# Nanobody variants against a FAS1 domain-containing protein

Target, a FAS1 domain-containing protein: MKVLRRSSIALLAVAALFTLSACSSEEEVAAPVEEAVALGTVVDVAVATPGFETLVAALTAAELVDVLALGGPFTVFAPTDDAFAALPAGVLEQLLLPSNKAALVKILTYHVIPGEIASSAVQDGEVPTAEGQSVTLATMGGVTVNGANVVTADVLADNGVIHAIDAVILPPDVKLSSLAKKQFLMVEAISLSRGGLFLIKLQDRIQR

Starting nanobody, numbered sequentially along the chain: EVQLVESGGGLVQAGGSLRLSCVASGIDMRYIFTAWYRQPPGNERDWVATILLSLTTPADSVKGRFTVSRDNAKNTLYLQMNSLEPEDTATYYCWDGKNQIWGQGTLVTVSS

Co-folded model of the target and the binder:
């Protein structure tokens, strides 16, 4: 309050005959600021931004929506729908199963960095993630995180910033190959359920 | 100003347990990314466990043995360490992800 009082006295002295106009100008600041559209949390922004539908579905399945909505500030390296589509066939569907929630949480929290880091403030080096293990940031030729390119930077939110990336980044100890094997068998089973006879032949081969 | 003070370290036999505490002042740990790290003698600082709101994530090397928790009323982060092994010998640090501030650390020595 002391700054306000001394600033108000100084402003009143300067605007002694302008007090009404100057005070009206100052009060308009409060009204426009209160009417300004809040950006929302990093989750709200992801929901509202085309191209993050897969990410939002993954966050929902991992039960991370409240964590990212209430916590912060965050820097989120958000894979686009195209980035998720580049995963091996069936891997995303496997990760979204409740039995794989722990792996999904691990992968998604690997994309979340503490603090609000604008693309212009990125420095080369390792930065810890919400998963715990670090990612490598690089700035040579554009911003990358573990080699994934930032394709849209500095999508602002009230509790952080989102940088869209062109690939899903994985913690060093996560292996997608086991999930891809499971998905292959599941796709074959679904296909065979329509054609009864083909299912019998496949089961006969597996048992051998 | 933000300060983190670790305590609870000491000498313990293999198979034993310790509980580390990290008391924070100048910041509310409830809504921020906080973590435990450790630095074994002559090595780099390694991640141990992370907590954010209700989400806790232990490193694979300590999963099932170490549990991170937070007491919001005391603004204190805990690390419960069970089934300790000699390779758990390290200085343990509390970390504030918002301000990127470390505590001074507390030494844990696990003897065989």
């Amino acid at each position: 309050m002391k700054v306000l009082r001394r600033s108000s006295i100084a402003l009143l002295a300067v605007a002694a005959l302008f007090t009404l106009s100057a005070c009206s100008s100052e009060e308009e600041v409060a009204a426009p600021v209160e009417e300004a559209v809040a950006l929302g949390t990093v989750v709200d922004v992801a929901v509202a931004t085309p191209g993050f539908e897969t990410l939002v579905a993954a966050l929902t399945a991992a039960e991370l929506v409240d964590v990212l909505a209430l916590g912060g500030p965050f820097t989120v390296f958000a894979p686009t729908d195209d980035a998720f589509a580049a995963l091996p066939a069936g891997v995303l569907e496997q990760l979204l199963l409740p039995s794989n929630k722990a792996a999904l949480v691990k992968i998604l929290t690997y994309h979340v960095i503490p603090g609000e880091i604008a693309s212009s403030a990125v420095q080369d080096g390792e930065v810890p993630t919400a998963e715990g293990q670090s990612v490598t940031l690089a700035t040579m030729g554009g911003v990358t995180v573990n080699g994934a390119n930032v394709v849209t930077a500095d999508v602002l939110a009230d509790n952080g910033v989102i940088h869209a990336i062109d690939a899903v980044i994985l913690p060093p100890d996560v292996k997608l190959s086991s999930l891809a094997k499971k998905q292959f068998l599941m796709v074959e089973a679904i296909s065979l359920s329509r054609g009864g006879l083909f299912l019998i032949k496949l089961q006969d081969r597996i048992q051998r | 100003e933000v300060q983190l003070v670790e305590s609870g370290g000491g000498l313990v036999q293999a198979g034993g347990s310790l509980r580390l505490s990290c008391v924070a002042s100048g910041i509310d740990m409830r809504y921020i990314f906080t973590a435990w790290y450790r630095q074994p003698p002559g090595n780099e600082r390694d991640w141990v466990a992370t907590i954010l709101l209700s989400l806790t994530t232990p490193a694979d090397s300590v999963k099932g043995r170490f549990t991170v928790s937070r007491d919001n009323a005391k603004n204190t982060l805990y690390l419960q360490m069970n089934s300790l092994e000699p390779e758990d010998t390290a200085t343990y640090y509390c970390w504030d992800g918002k301000n990127q501030i470390w505590g001074q650390g507390t030494l844990v020595t696990v003897s065989s």

The structures and outcomes below come from computation and are unverified by experiment.

## F to W at position 33

Q: The binder's F33, in CDR1, rests against the target's P114 and A130. How is a variant with W here predicted to fare against the starting design?

A: It fares worse, and the model cannot place it reliably. The larger ring system may be too bulky for this spot.

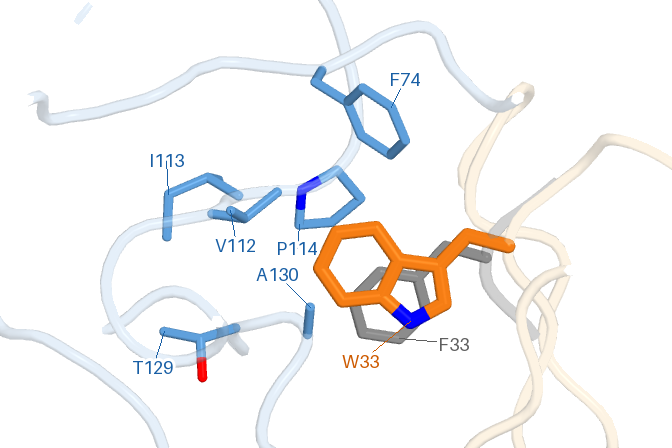
F to W at position 33, with the old side chain gray, the new one orange, and target residues including P114 and A130 blue. Dashes in these pictures mark polar contacts in a single prediction; the text counts only contacts that most of the models share.

## I to F at position 32

Q: The binder's I32, in CDR1, only grazes the target's G72. For predicted binding, is F an upgrade or a downgrade?

A: A downgrade. No dependable binding arrangement emerges, so the contacts offer no explanation.

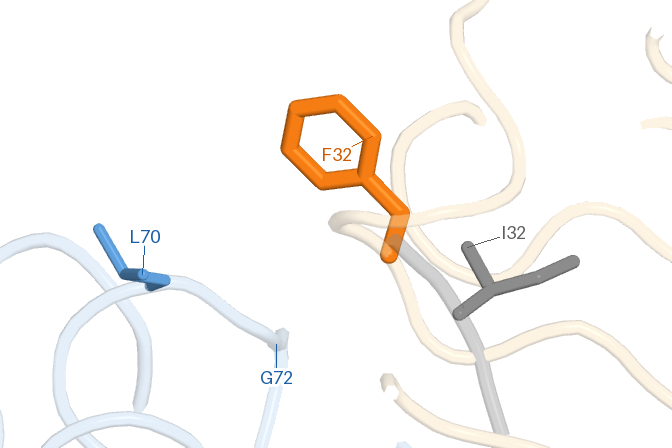
I to F at position 32, beside the target's L70 and G72.

## F to W at position 33 and K to M at position 98

Q: The binder's F33 meets the target's P114 and A130, while K98, in CDR3, lies against the target's P73. With W and M there, how does predicted affinity compare?

A: It falls short of the starting design, with an uncertain placement. W33 already lost alone, so this says little about M98.

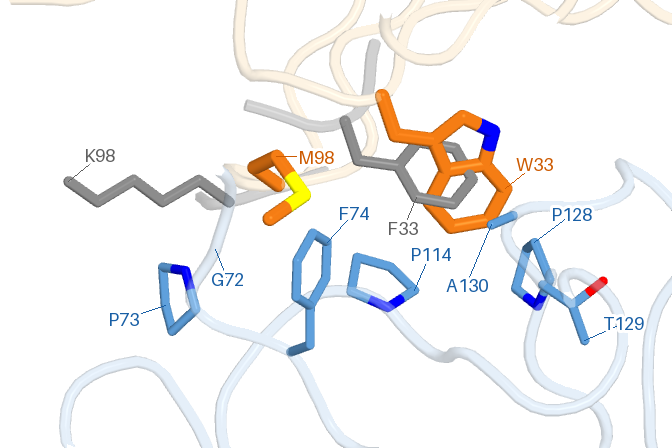
F to W at position 33 and K to M at position 98, near the target's P73, P114 and A130.

## Y to S at position 31

Q: The binder's Y31, in CDR1, forms a backbone-to-backbone hydrogen bond with the target's G72. Where does the S variant land in the predictions?

A: Below the starting design, without a settled position on the target. Serine has the same backbone groups, so the lost ring probably matters.

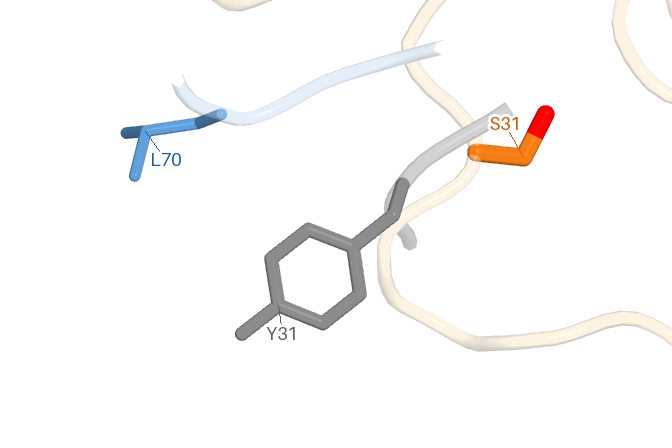
Y to S at position 31, near the target's L70.

## L to S at position 53

Q: The binder's L53, in CDR2, covers V67 and L70 on a target helix. Is S expected to favour binding or disfavour it?

A: It disfavours it, and the modelled complex is unreliable. A small polar side chain likely covers these hydrophobic residues poorly.

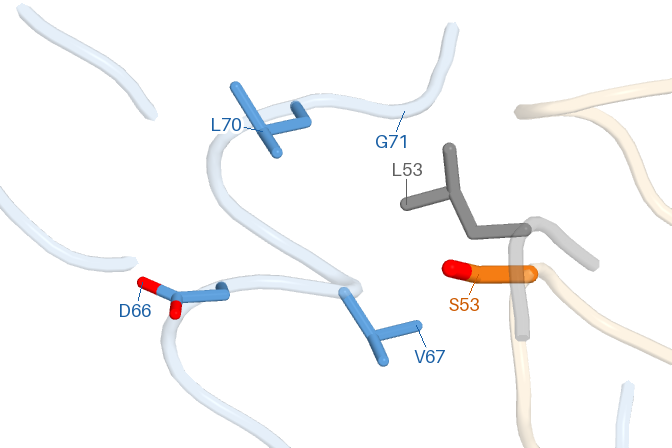
L to S at position 53, facing the target's V67 and L70.

## G to A at position 97

Q: The binder's G97, in CDR3, brushes the target's P114. How is the A variant predicted to fare?

A: Worse than the starting design, with no clear docking position. The loop may need glycine's flexibility or small size.

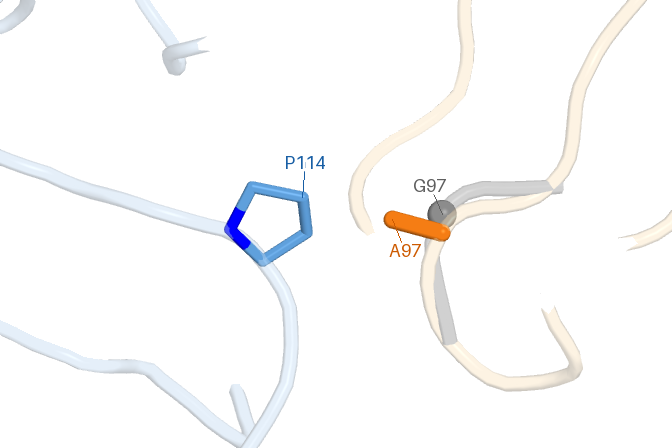
G to A at position 97, laid onto the earlier design's pose beside the target's P114.

## T to S at position 50

Q: The binder's T50, in CDR2, lightly touches the target's A130, E131 and G132. Is S a predicted upgrade or downgrade?

A: A downgrade, and the variant's placement is doubtful. Only a methyl group is lost, which suggests that threonine's shape counts here.

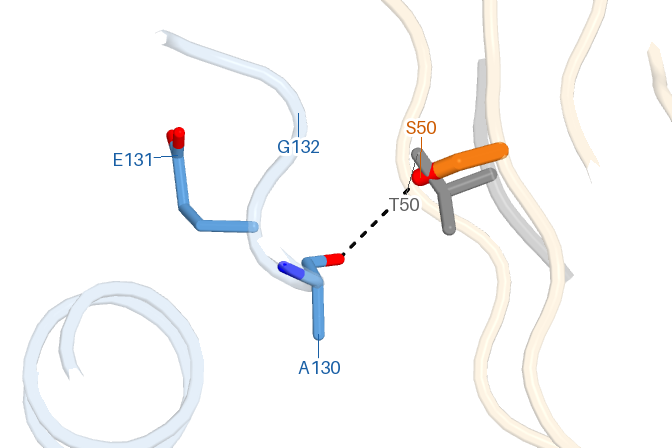
T to S at position 50, beside the target's A130, E131 and G132.

## L to F at position 55

Q: The binder's L55, in CDR2, sits against the target's helical L64 and V67. How does the F variant compare in expected affinity?

A: It falls short of the starting design and yields no trustworthy complex. A rigid ring may fit less readily than leucine.

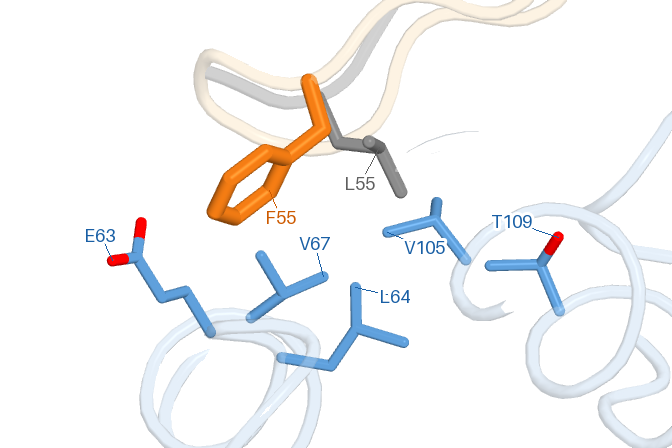
L to F at position 55, laid onto the earlier design's pose near the target's L64, V67 and V105.

## G to Y at position 97

Q: The binder's G97 makes only glancing contact with the target's P114. Where is the Y variant predicted to land?

A: Below the starting design, again without a clear placement. Both a small and a large side chain lose here, suggesting a need for glycine itself.

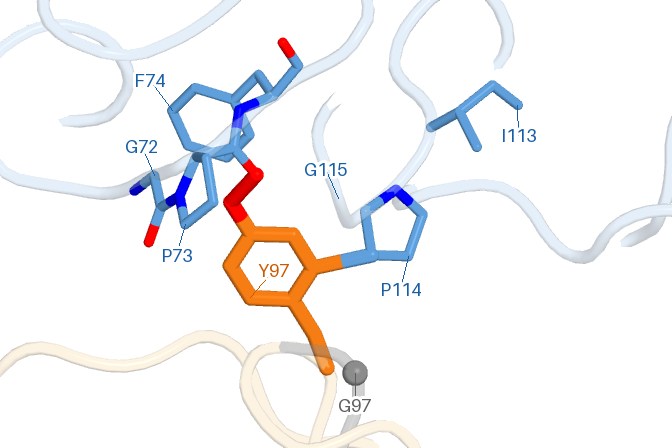
G to Y at position 97, near the target's P73, F74 and P114.

## L to W at position 53 and T to D at position 57

Q: In the binder's CDR2, L53 covers the target's V67 and L70, and T57 skims the target's A130 and E131. Do W and D together favour or disfavour predicted binding?

A: They disfavour it, leaving the arrangement unresolved. W53 may be too large, or the target's E131 may repel D57; the two cannot be separated.

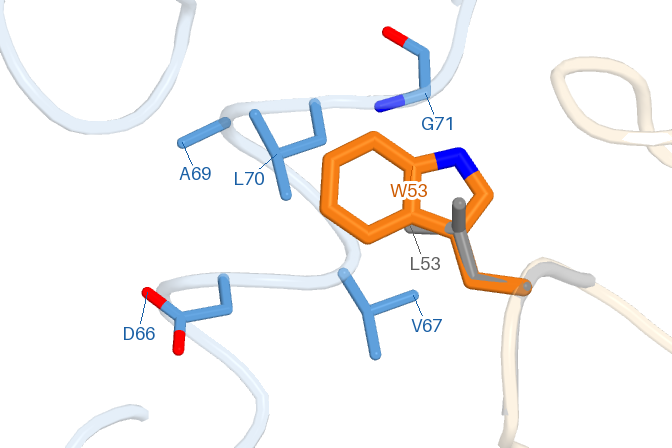
L to W at position 53, laid onto the earlier design's pose by the target's V67 and L70.

## F to I at position 33

Q: The binder's F33 lies on the target's P114 and A130. How is the I variant predicted to fare?

A: Far better, and it becomes the best design so far. I33 keeps both contacts and adds the target's F74. A compact, branched hydrophobic side chain probably settles into this patch more snugly than a ring.

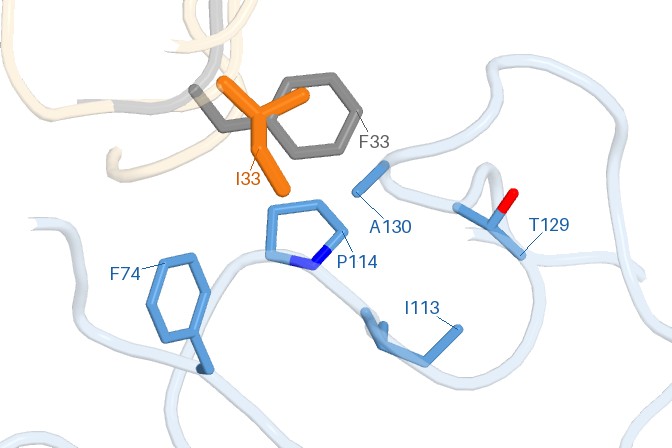
F to I at position 33, among the target's F74, P114 and A130.

## I to S at position 33 and Q to I at position 100

Q: The binder's I33 contacts the target's F74, P114 and A130, while Q100, in CDR3, just reaches the target's P114. Are S33 and I100 together a predicted upgrade or downgrade?

A: A large downgrade from the best design so far, with no reliable placement. Lost hydrophobic contact at 33 is a plausible cause, though I100 may contribute.

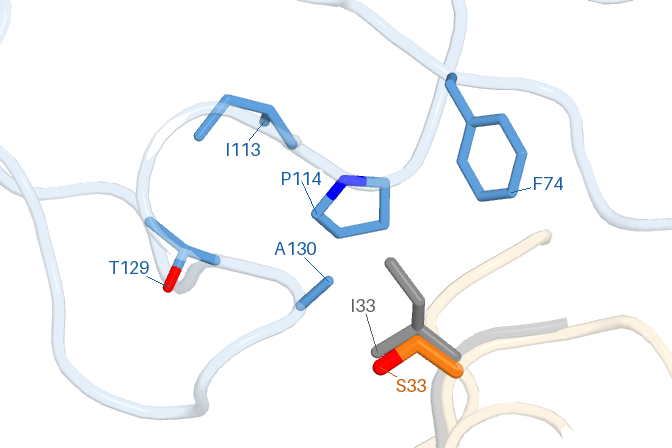
I to S at position 33, laid onto the earlier design's pose near the target's F74, P114 and A130.

## I to Y at position 33

Q: The binder's I33 nestles among the target's F74, P114 and A130. How does predicted affinity compare with Y there?

A: It falls far short of the best design so far, and the docking is uncertain. F, W and Y all trail I, suggesting that aromatic rings fit this patch poorly.

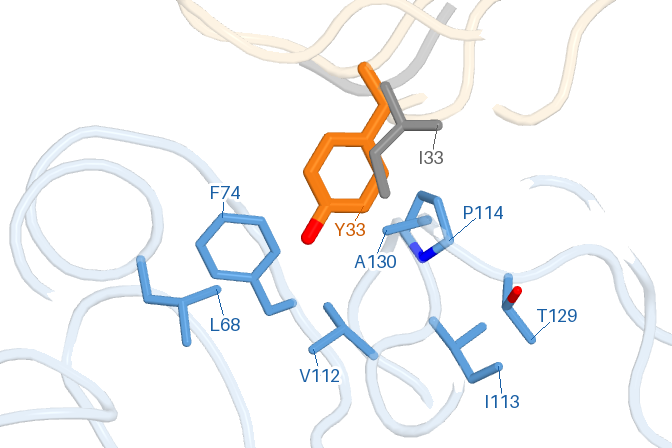
I to Y at position 33, by the target's F74, P114 and A130.

## K to V at position 98

Q: The binder's K98 leans on the target's P73. Where is the V variant predicted to land?

A: Above the best design so far, so V98 is carried forward alongside I33. It touches the same target residue, P73. A short nonpolar side chain may suit the proline ring better than a flexible, charged one.

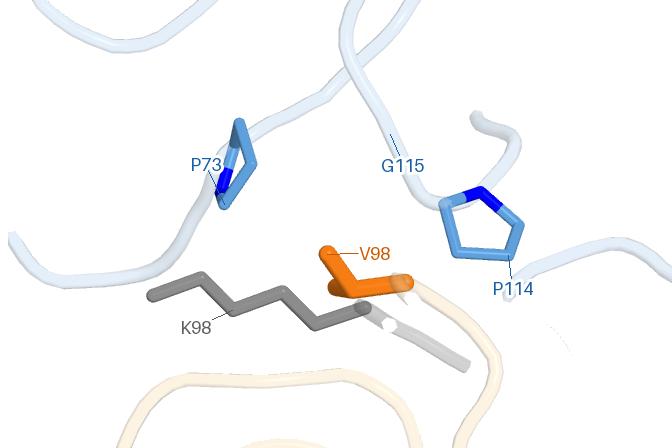
K to V at position 98, near the target's P73 and P114.

## L to Y at position 53 and S to R at position 54

Q: The binder's L53 covers the target's V67 and L70, while its CDR2 neighbour S54 has no lasting target contact. Are Y53 and R54 expected to favour binding or disfavour it?

A: They favour it, and both join the best design so far. Y53 retains leucine's partners. R54 forms a salt bridge with the target's D66, hydrogen-bonds to the target's E63 backbone and lies against V67 of the same helix as D66. Arginine plausibly suits this partly acidic, partly hydrophobic surface, but neither replacement is tested alone.

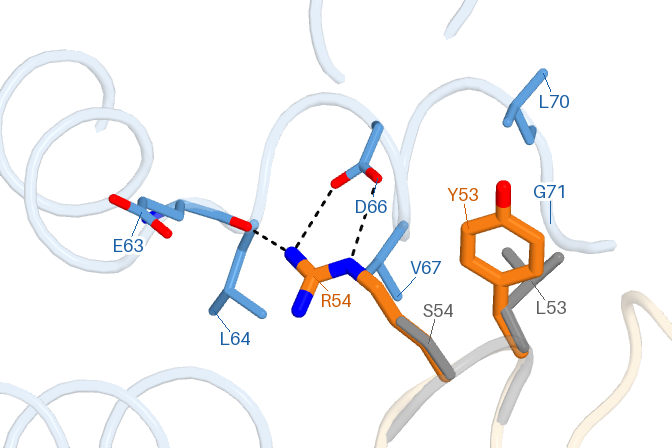
L to Y at position 53 and S to R at position 54, along the target's E63, D66, V67 and L70.

## T to N at position 50

Q: The binder's T50 now grazes the target's T129, A130 and G132. How is the N variant predicted to fare?

A: Worse than the best design so far, although N50 hydrogen-bonds to the backbone of the target's T129 and A130. The contacts do not explain the loss. As with S50, threonine's branched shape may be what is missing.

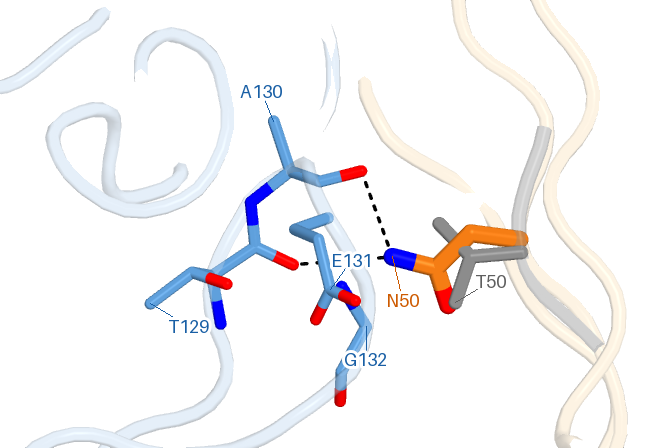
T to N at position 50, beside the target's T129, A130 and G132.

## I to H at position 32 and L to F at position 55

Q: The binder's I32 brushes the target's G72, and L55 now rests on the target's V105. Are H32 and F55 together a predicted upgrade or downgrade?

A: A large downgrade from the best design so far. H32 still only brushes G72, while F55 adds the target's L64 and V67. The binder's T50 gains contact with the target's G132, and T57 a hydrogen bond to the target's E131 backbone.

However, the binder's Y31 loses its bond to the target's G72, Y53 leaves the target's L70, and R54 leaves the target's V67. The binder seems to shift, giving up more useful contacts than it gains. F55 also lost alone earlier, but H32 may share the blame.

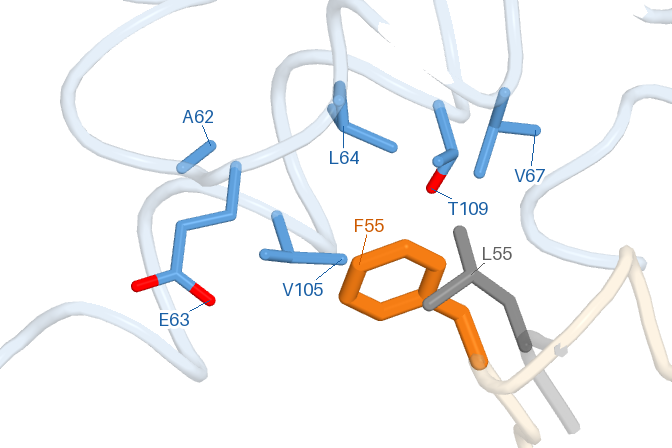
L to F at position 55, among the target's L64, V67 and V105.

## Y to V at position 31

Q: The binder's Y31 now lies against the target's L70, besides bonding to the target's G72 backbone. How does the V variant compare in predicted affinity?

A: It falls far short of the best design so far. V31 keeps the backbone bond but loses L70. Together with S31, this suggests that the position needs a large side chain to reach the helix.

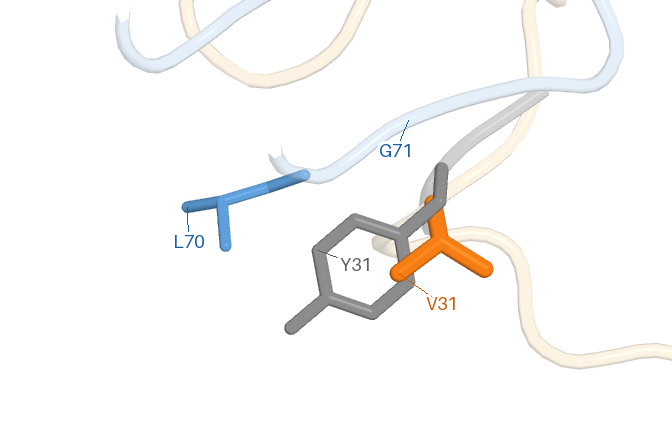
Y to V at position 31, near the target's L70 and G71.

## The final design

The overall best carries I33, Y53, R54 and V98. It is predicted to bind far better than the starting design, with a confidently modelled interface.

Final sequence: EVQLVESGGGLVQAGGSLRLSCVASGIDMRYIITAWYRQPPGNERDWVATILYRLTTPADSVKGRFTVSRDNAKNTLYLQMNSLEPEDTATYYCWDGVNQIWGQGTLVTVSS

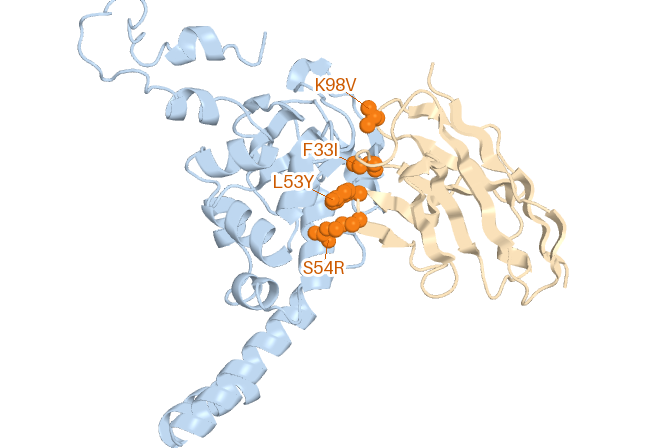
The whole final complex, with the target pale blue, the binder pale orange, and side chains that differ from the start as orange spheres.

## What this target wants from a binder

The predictions favour closely fitted hydrophobic contact. The clearest gain comes from a compact, branched I at binder position 33, against the target's F74, P114 and A130. Binder position 31 prefers Y, reaching the target's L70, and position 98 prefers nonpolar V to K against the target's P73.

Along the target's helices, the favoured binder combines Y53 over V67 and L70 with a positive R54 beside D66, and keeps L55 on V105. The binder's W47, L52 and W95 also carry the interface, meeting the target's E131 to Q133, V67 and F74, and P128 respectively, but are never varied. Nor is the binder's D60, which remains near the target's like-charged D173.

On the binder, the predictions argue against aromatic rings at 32, 33 and 55, small side chains at 31 and 53, and replacing T50 or G97. Extra hydrogen bonds or contacts do not by themselves improve predicted binding, especially when they come at the expense of existing ones.